A tyrosine on a helix of the target, a bacterial ABM domain-containing protein, is the landmark of a site that spans helical surface and neighbouring strands. The binder is a nanobody, numbered sequentially along its chain rather than by an antibody scheme. All structures and binding changes here are computed from predicted interfaces, and none is measured.

Target sequence: MSIGRVTVLEFQSPEDVDAAEAYYEKIRDQAFPTLELVLNIRTGPTSLMSIATYPSYDAAARNLPARQVFQKEVRARVTDTFYHEGDITYFFQNAVPVVEKERQP

Starting nanobody: QVQLVETGGGLVQAGGSLRLSCAASGNISRIFFMGWFRQAPGKQRELVAAIYNNGTTYYADSVKGRFTISRDNTKGSVYLQMNSLKPEDTAVYYCAALAYLGGNSLSDYWGRGTQVTVSS

Predicted complex (target, then binder):
């Protein structure tokens, strides 16, 4: 895991966000075979930030044609798109599950 | 408003060489990378070679040692020198760039493609 691709999408409606995510899940493994991790963040009712990680810039670039297909498929649902890409310079994931339940009153 | 323009394709015998060139028409600011994809009939478009703004280069395994990507920073052009060509290299070659237009979004730009045909 060495690079991140950031996608920010604005949608026509909350239902369009749901539909775009459902479509992504359907095609993810076939369209983006070099993907390592993806996190989607609903930053508003019609706003989505997606952070995808890839092992290298060339691994991410190999998926650009598939990204065009995705963009075409969701185009009617989306009102604005931003892309960024860069090195991942810090990553931490807690690997130890929290099995302790919060105390109840 | 921004177009990438490929030149240098054509017909060549196996073992021969070609040099592809790509130039941007219009204003592209802050080019993140430029590169070449290719698509043979019935196949998916694949990344062949790329050069990033920091000078880092990438090559597909099938072309390593035979193809060389380079950039002329003064002209903003990218080149693909293709040596020891094989019939398997026959494809439409597309220039691609990731760049910021107006500073905000890292968008992809594509050329129309140039045919490379390697006869056996």
């Amino acid at each position: 895991m060495s690079i991140g691709r950031v996608t920010v999408l604005e949608f026509q409606s909350p239902e369009d966000v749901d539909a775009a995510e459902a479509y992504y899940e359907k095609i993810r493994d076939q369209a983006f075979p070099t993907l390592e991790l993806v996190l989607n963040i609903r930053t508003g009712p019609t706003s989505l930030m997606s952070i995808a990680t890839y092992p290298s810039y060339d691994a991410a670039a190999r998926n650009l044609p598939a990204r065009q297909v995705f963009q075409k498929e969701v185009r009617a649902r989306v009102t604005d798109t931003f892309y960024h890409e860069g090195d991942i310079t810090y990553f931490f994931q807690n690997a130890v599950p929290v099995v302790e339940k919060e105390r109840q009153p | 408003q921004v177009q990438l323009v490929e030149t240098g394709g054509g017909l060549v015998q196996a073992g021969g060489s070609l040099r592809l060139s790509c130039a941007a028409s219009g204003n592209i600011s802050r080019i993140f990378f430029m590169g070449w994809f290719r698509q043979a009939p019935g196949k998916q478009r694949e990344l062949v070679a790329a050069i990033y703004n920091n000078g880092t280069t990438y090559y597909a395994d099938s072309v390593k040692g035979r193809f060389t990507i380079s950039r002329d920073n003064t002209k903003g052009s990218v080149y693909l020198q293709m040596n020891s060509l094989k019939p398997e290299d026959t494809a439409v070659y597309y220039c691609a760039a990731l760049a910021y237009l107006g500073g905000n979004s890292l968008s992809d730009y594509w050329g129309r493609g140039t045919q490379v045909t390697v006869s056996s």

Each round makes one or two swaps in the incumbent, the best design so far, and is compared with it.

What happens when the binder takes Tyr58Trp in CDR2 and Asp108Gln in CDR3? Predicted affinity decreases sharply. In the incumbent, Tyr58 rests against the target's Asp58, and Asp108 forms a salt bridge with the target's Arg67. The variant has no reliable pose, so its contacts are unknown. Glutamine lacks the charge for that bridge and tryptophan needs more room, and either could be responsible.

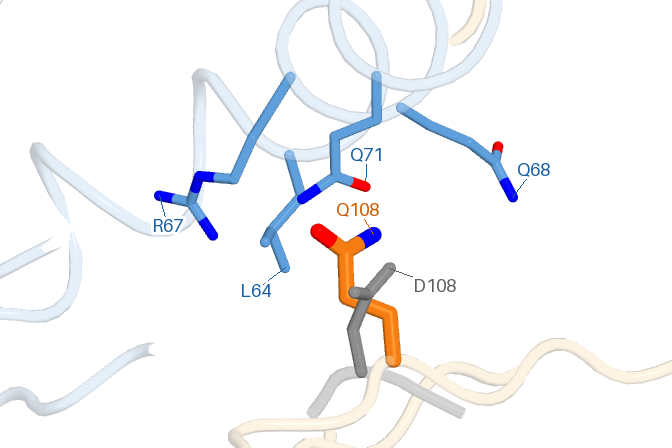
Asp108Gln near the target's Leu64, Arg67, Gln68 and Gln71, with the old side chain gray, the new one orange and target residues blue. In every panel, a dashed line is a polar contact in that particular model; some don't hold up in repeat predictions, and the text doesn't count them.

How does the pair Phe33Leu and Ser105Val fare? The modelled interface deteriorates badly. Phe33, in CDR1, lies on the target's Ala61 and Leu64, while Ser105, in CDR3, touches the target's Phe82 and hydrogen-bonds to the backbone of its Tyr83. The variant cannot be placed with confidence. Leucine gives up the flat ring and valine the hydroxyl, but their effects cannot be separated.

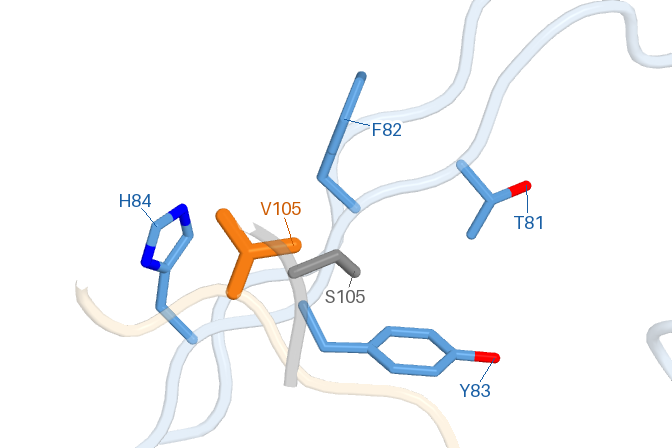
Ser105Val beside the target's Thr81, Phe82, Tyr83 and His84.

What does Tyr58Ala do alone? The modelled interaction gets weaker. Trimming this binder residue to a methyl group removes the ring that lay against the target's Asp58, and no dependable pose emerges. The ring probably helps seat CDR2 on the helical surface.

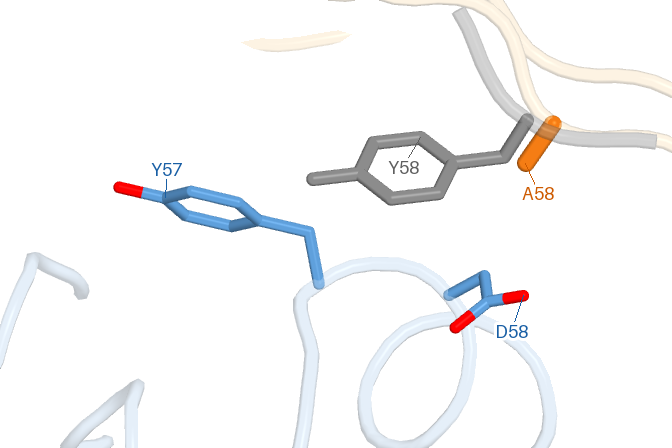
Tyr58Ala with the target's Tyr57 and Asp58.

What comes of Phe32Arg in CDR1? Predicted affinity is essentially unchanged, and the incumbent stays. Phe32 packs against the target's Tyr57; arginine keeps that contact and adds a hydrogen bond to the same residue. Meanwhile the binder's Leu98 loses its contact with the target's Leu64, so gain and loss may cancel.

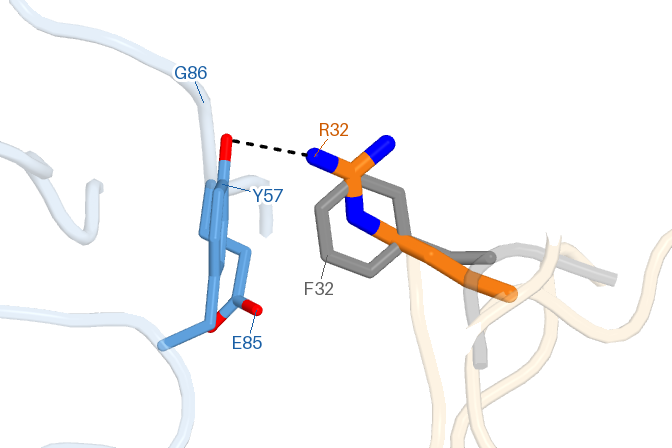
Phe32Arg near the target's Tyr57, Glu85 and Gly86.

What if CDR3 takes both Ser105Phe and Asp108Tyr? The predicted effect is strongly negative. Large rings replace the serine that bonded to the backbone of the target's Tyr83 and the aspartate that paired with its Arg67. No trustworthy pose results. Crowding, lost polar contacts or both could account for it.

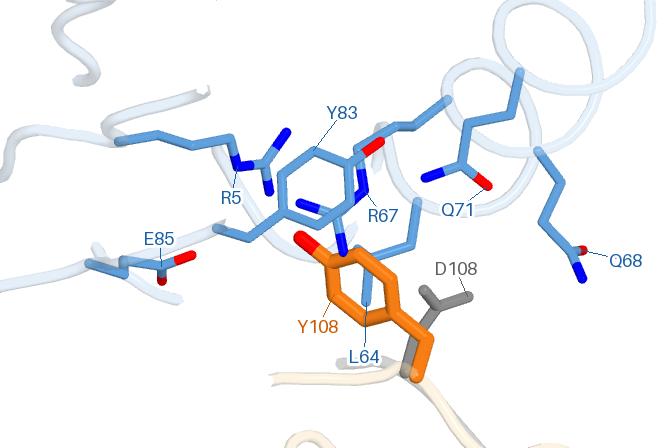
Asp108Tyr, laid onto the earlier design's pose, among the target's Arg5, Leu64, Arg67, Gln68, Gln71, Tyr83 and Glu85.

And Leu98Ile with Asp108Gly, also in CDR3? This pair is expected to hurt considerably. Leu98 had packed on the target's Leu64 and Asp108 had bridged to its Arg67, but the variant's placement is uncertain. Isoleucine branches closer to the backbone, and glycine removes the charge while loosening the chain. Replacing Asp108 is a recurring suspect, though always accompanied by another swap.

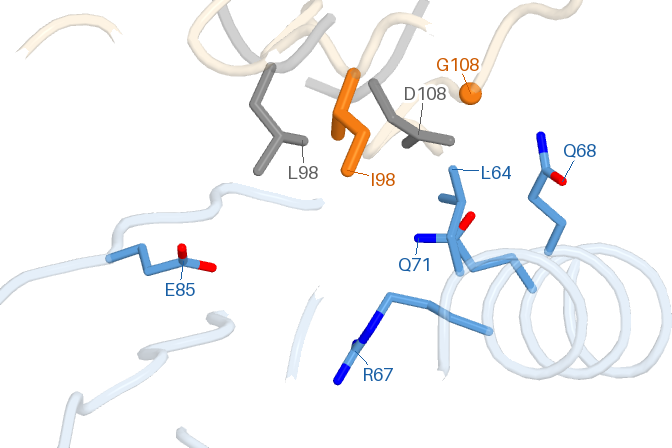
Asp108Gly and Leu98Ile near the target's Leu64, Arg67, Gln68, Gln71 and Glu85.

What follows from Phe32Tyr in CDR1 with Asn104Gly in CDR3? Predicted affinity increases, and both swaps enter the incumbent. Where Phe32 lay on the target's Tyr57, Tyr32 packs against its Glu85 and hydrogen-bonds to it, a natural pairing of hydroxyl and carboxylate. Position 104 only grazes the target, at Tyr83 and His84 before and at Phe82 and Tyr83 after. The new bond is an attractive explanation, but glycine may also let the loop settle more easily.

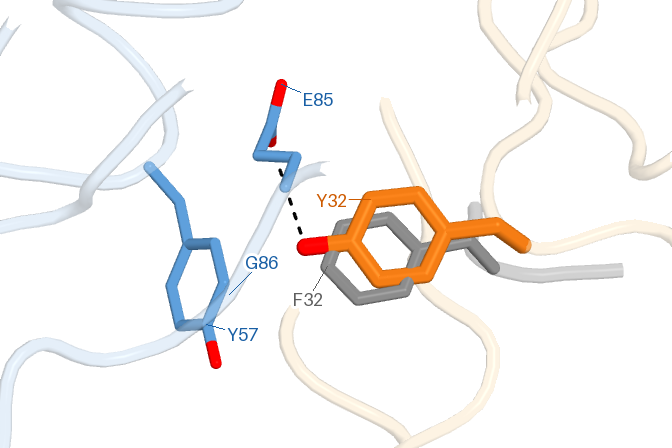
Phe32Tyr with the target's Tyr57, Glu85 and Gly86.

How do Arg30Ser in CDR1 and Tyr52Phe in CDR2 turn out? The modelled interface improves, and both are carried forward. Position 30 makes no lasting target contact with either residue. Tyr52 packed on the target's Tyr57 and hydrogen-bonded to its backbone; Phe52 gives up the bond but lies on both Tyr57 and Ala61. The binder's Asn54 also reaches Tyr57, while its Phe37 leaves the target's Leu64. A ring without the hydroxyl may fit this spot better, although the swaps share the credit.

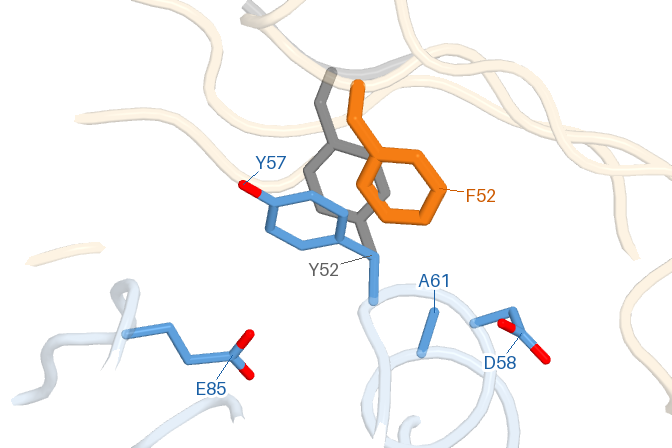
Tyr52Phe beside the target's Tyr57, Asp58, Ala61 and Glu85.

What about Phe52Tyr together with Leu101Gly in CDR3? The modelled interaction gets much weaker. Tyr52 regains the backbone bond to the target's Tyr57 but loses Ala61. The binder's Asn54 lets go of Tyr57, and its Tyr100 loses a hydrogen bond to the target's His84. Gains by the binder's Tyr32 and Phe37 evidently do not compensate. Position 101 has no stable target contact before or after, so any effect of glycine is presumably on loop shape.

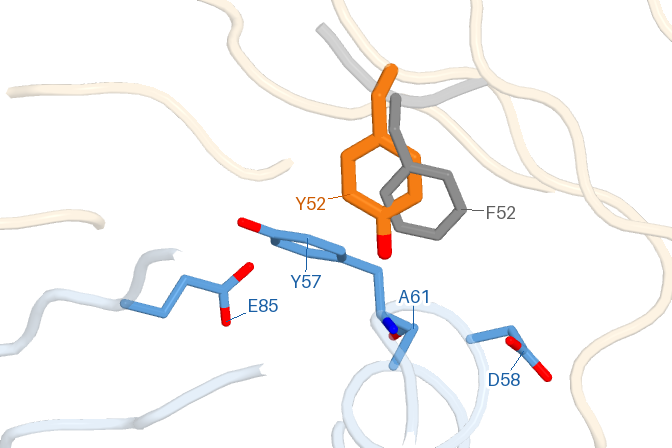
Phe52Tyr beside the target's Tyr57, Asp58, Ala61 and Glu85.

What does the single swap Phe33Ser bring? Predicted affinity decreases steeply. The binder's Phe33 covers the target's Ala61 and Leu64, and with serine there the model finds no convincing pose. A small polar side chain probably leaves this hydrophobic patch uncovered, and this time no second swap clouds the result.

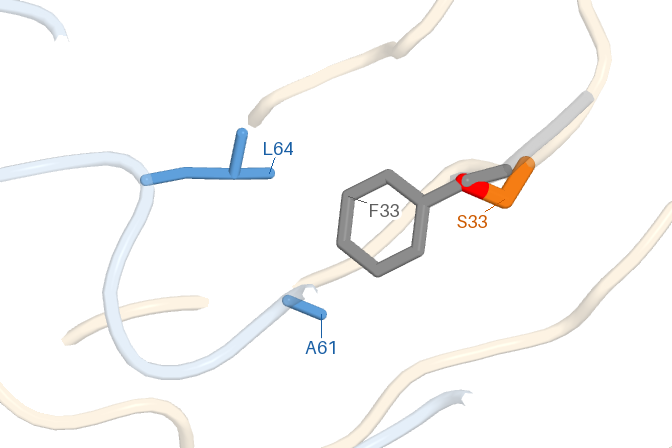
Phe33Ser, laid onto the earlier design's pose, with the target's Ala61 and Leu64.

How does the neighbouring position respond to Tyr32Glu? The modelled interface deteriorates severely. In the current incumbent, Tyr32 packs against the target's Tyr57 and Glu85, whereas the variant has no reliable placement. Glutamate removes the ring and would put negative charge near Glu85, so repulsion is a plausible contributor.

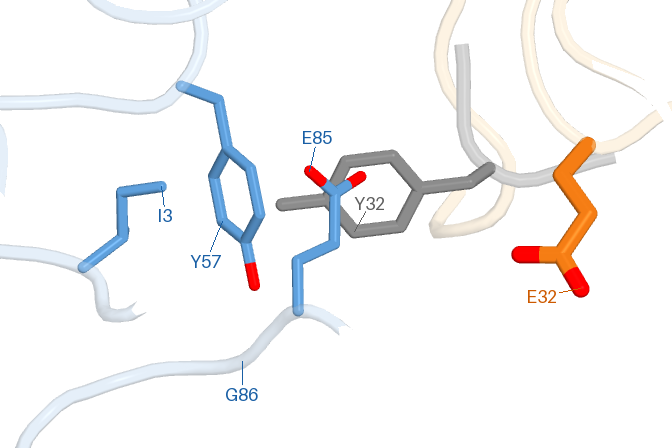
Tyr32Glu near the target's Ile3, Tyr57, Glu85 and Gly86.

What happens when Phe52Tyr is combined with Thr56Ser, both in CDR2? The predicted effect is negative. Tyr52 again trades contact with the target's Ala61 for the backbone bond to its Tyr57, and Ser56 loses threonine's faint touch on Tyr57. The binder's Phe37 gains packing, but its Asn54 again leaves Tyr57 and its Tyr100 loses the bond to the target's His84. The repeated pattern suggests that the hydroxyl at 52 holds the binder in a less favorable position, though neither round isolates it.

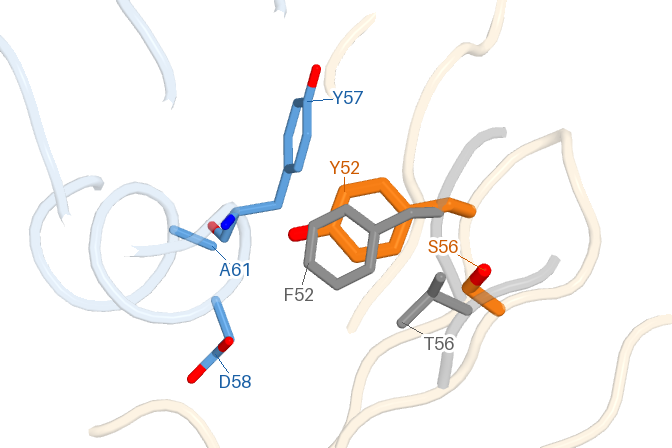
Phe52Tyr and Thr56Ser with the target's Tyr57, Asp58 and Ala61.

Where do Phe33Met and Gly104Asn lead? The modelled interaction gets far weaker. Methionine only brushes the target's Ala61 and Leu64, on which phenylalanine packed. The binder's Phe52 also loses Ala61 and its Asn54 loses the target's Tyr57, although Phe37 regains Leu64. Asn104, like glycine, merely skims the target's Phe82, Tyr83 and His84. The contacts point toward position 33, where a flexible chain may be a poor substitute for a ring, but Asn104 could contribute.

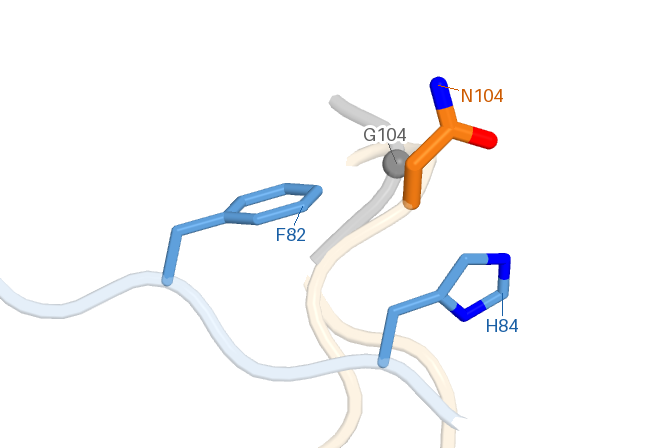
Gly104Asn near the target's Phe82 and His84.

What is the result of Tyr32Arg with Phe52Tyr? Together they are expected to hurt greatly. The incumbent's Tyr32 lies on the target's Tyr57 and Glu85, and its Phe52 on Tyr57 and Ala61; the variant cannot be positioned confidently. Arginine at 32 was tolerated alongside Tyr52 earlier, but against a starting design with lower predicted affinity. The contacts do not explain why the pose now becomes uncertain.

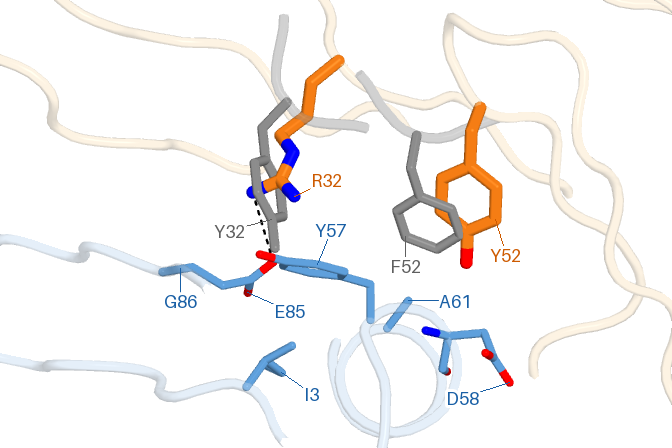
Tyr32Arg and Phe52Tyr near the target's Ile3, Tyr57, Asp58, Ala61, Glu85 and Gly86.

What do Tyr100Thr and Gly104Ala do in CDR3? Predicted affinity decreases by a wide margin. Tyr100 both packed on and hydrogen-bonded to the target's His84, while Gly104 grazed the strand there. Neither replacement keeps a consistent target contact, and the binder adopts a different pose. Threonine may be too short, and alanine may restrict a bend that glycine allows.

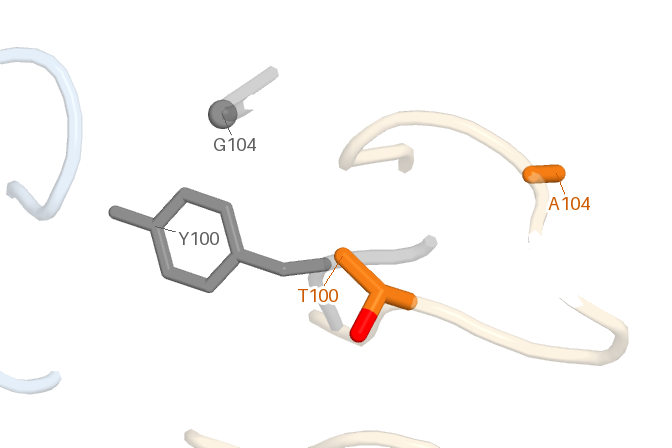
Tyr100Thr and Gly104Ala, with the old binder laid onto the new pose and no target residue close enough to be drawn.

How does Tyr100Lys fare by itself? The modelled interface deteriorates. Lysine makes only glancing contact with the target's His84, in place of tyrosine's packing and hydrogen bond. The binder's Tyr32 also slips off the target's Glu85 and its Asn54 off Tyr57, while Phe52 picks up the target's Asp58. Length and a polar tip apparently cannot replace the ring.

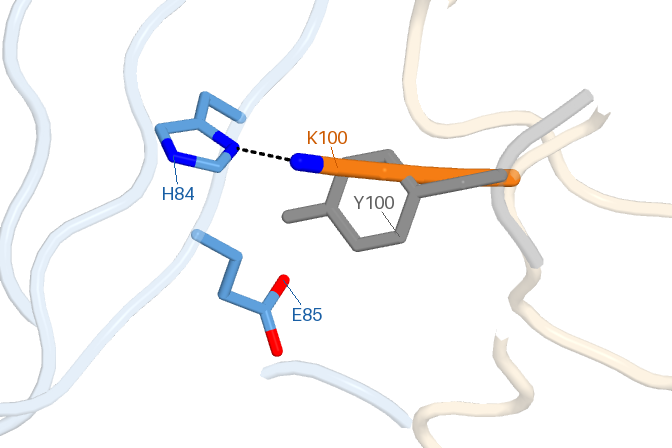
Tyr100Lys beside the target's His84 and Glu85.

And Tyr100Asn at the same position? The predicted effect is again negative. Asparagine can form hydrogen bonds, but it keeps no regular contact with the target's His84. The binder's Asn54 loses the target's Tyr57 and its Leu98 loses Leu64, while Phe52 again gains Asp58. These distant changes suggest that Tyr100 steadies the whole binder as well as gripping the histidine.

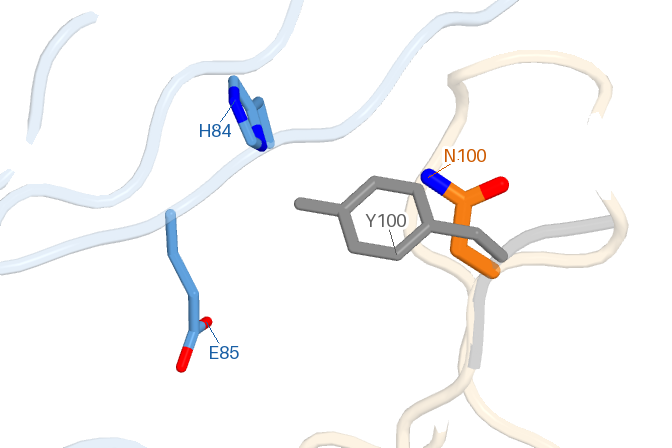
Tyr100Asn beside the target's His84 and Glu85.

What does Phe52Trp do in CDR2? The modelled interaction gets stronger, and this variant becomes the incumbent. Tryptophan keeps phenylalanine's contacts with the target's Tyr57 and Ala61 and extends to its Asp58. The binder's Thr56 now packs on Tyr57 as well. As the only swap, it earns the credit, probably because its broader ring covers more of the helical surface.

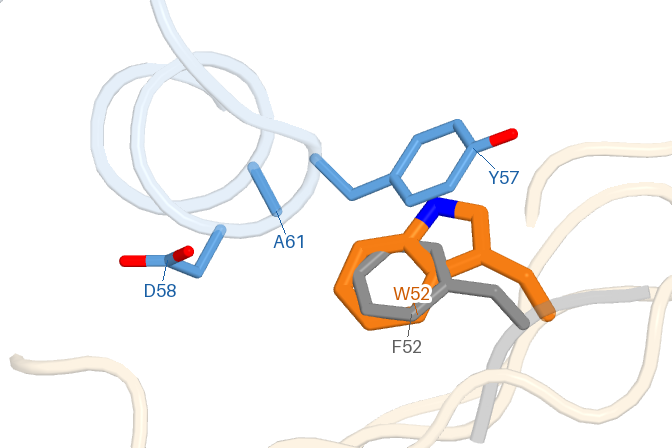
Phe52Trp with the target's Tyr57, Asp58 and Ala61.

That design is the best overall. It differs from the start by Arg30Ser, Phe32Tyr, Tyr52Trp and Asn104Gly, and it has a confidently modelled interface with much higher predicted affinity.

Final nanobody: QVQLVETGGGLVQAGGSLRLSCAASGNISSIYFMGWFRQAPGKQRELVAAIWNNGTTYYADSVKGRFTISRDNTKGSVYLQMNSLKPEDTAVYYCAALAYLGGGSLSDYWGRGTQVTVSS

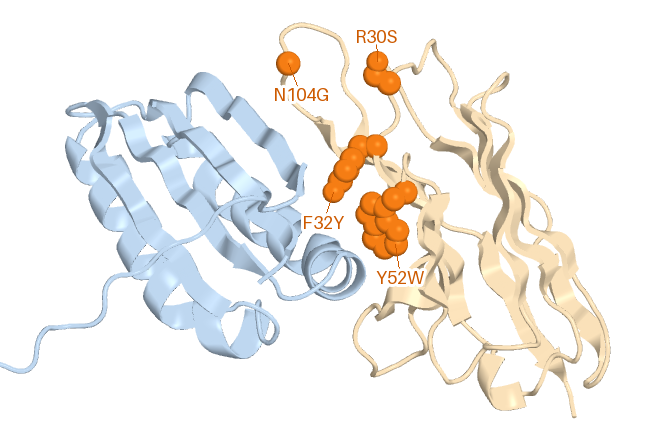
The whole final complex, with the target pale blue, the binder pale orange and the side chains that differ from the start as orange spheres.

On the helical part of this target, the predictions favor broad aromatic side chains. The binder's Phe33 covers the target's Ala61 and Leu64, Trp52 spans Tyr57, Asp58 and Ala61, and Tyr58 rests on Asp58. The binder's Asn54 and Thr56 add a hydrogen bond and packing at Tyr57. Its framework residues Phe37, Arg45, Leu47 and Trp110, never varied here, cover the target from Asp58 to Gln68, with Leu98 joining them at Leu64.

Along the strand, the predictions favor rings that can also hydrogen-bond: the binder's Tyr32 at the target's Glu85 and Tyr100 at its His84. The binder's Ser105 and Leu106 bond to the backbone of the target's Tyr83, and the favored designs have glycine just before them.

The predictions argue against losing the ring at binder positions 33, 58 or 100, and against glutamate at 32. Evidence against tyrosine at 52, or against replacing Ser105 or Asp108, comes only from paired swaps, and Asp108's salt bridge is not among the final contacts. Overall, the model favors aromatic coverage of the helical surface and well-placed hydrogen bonds along the strand.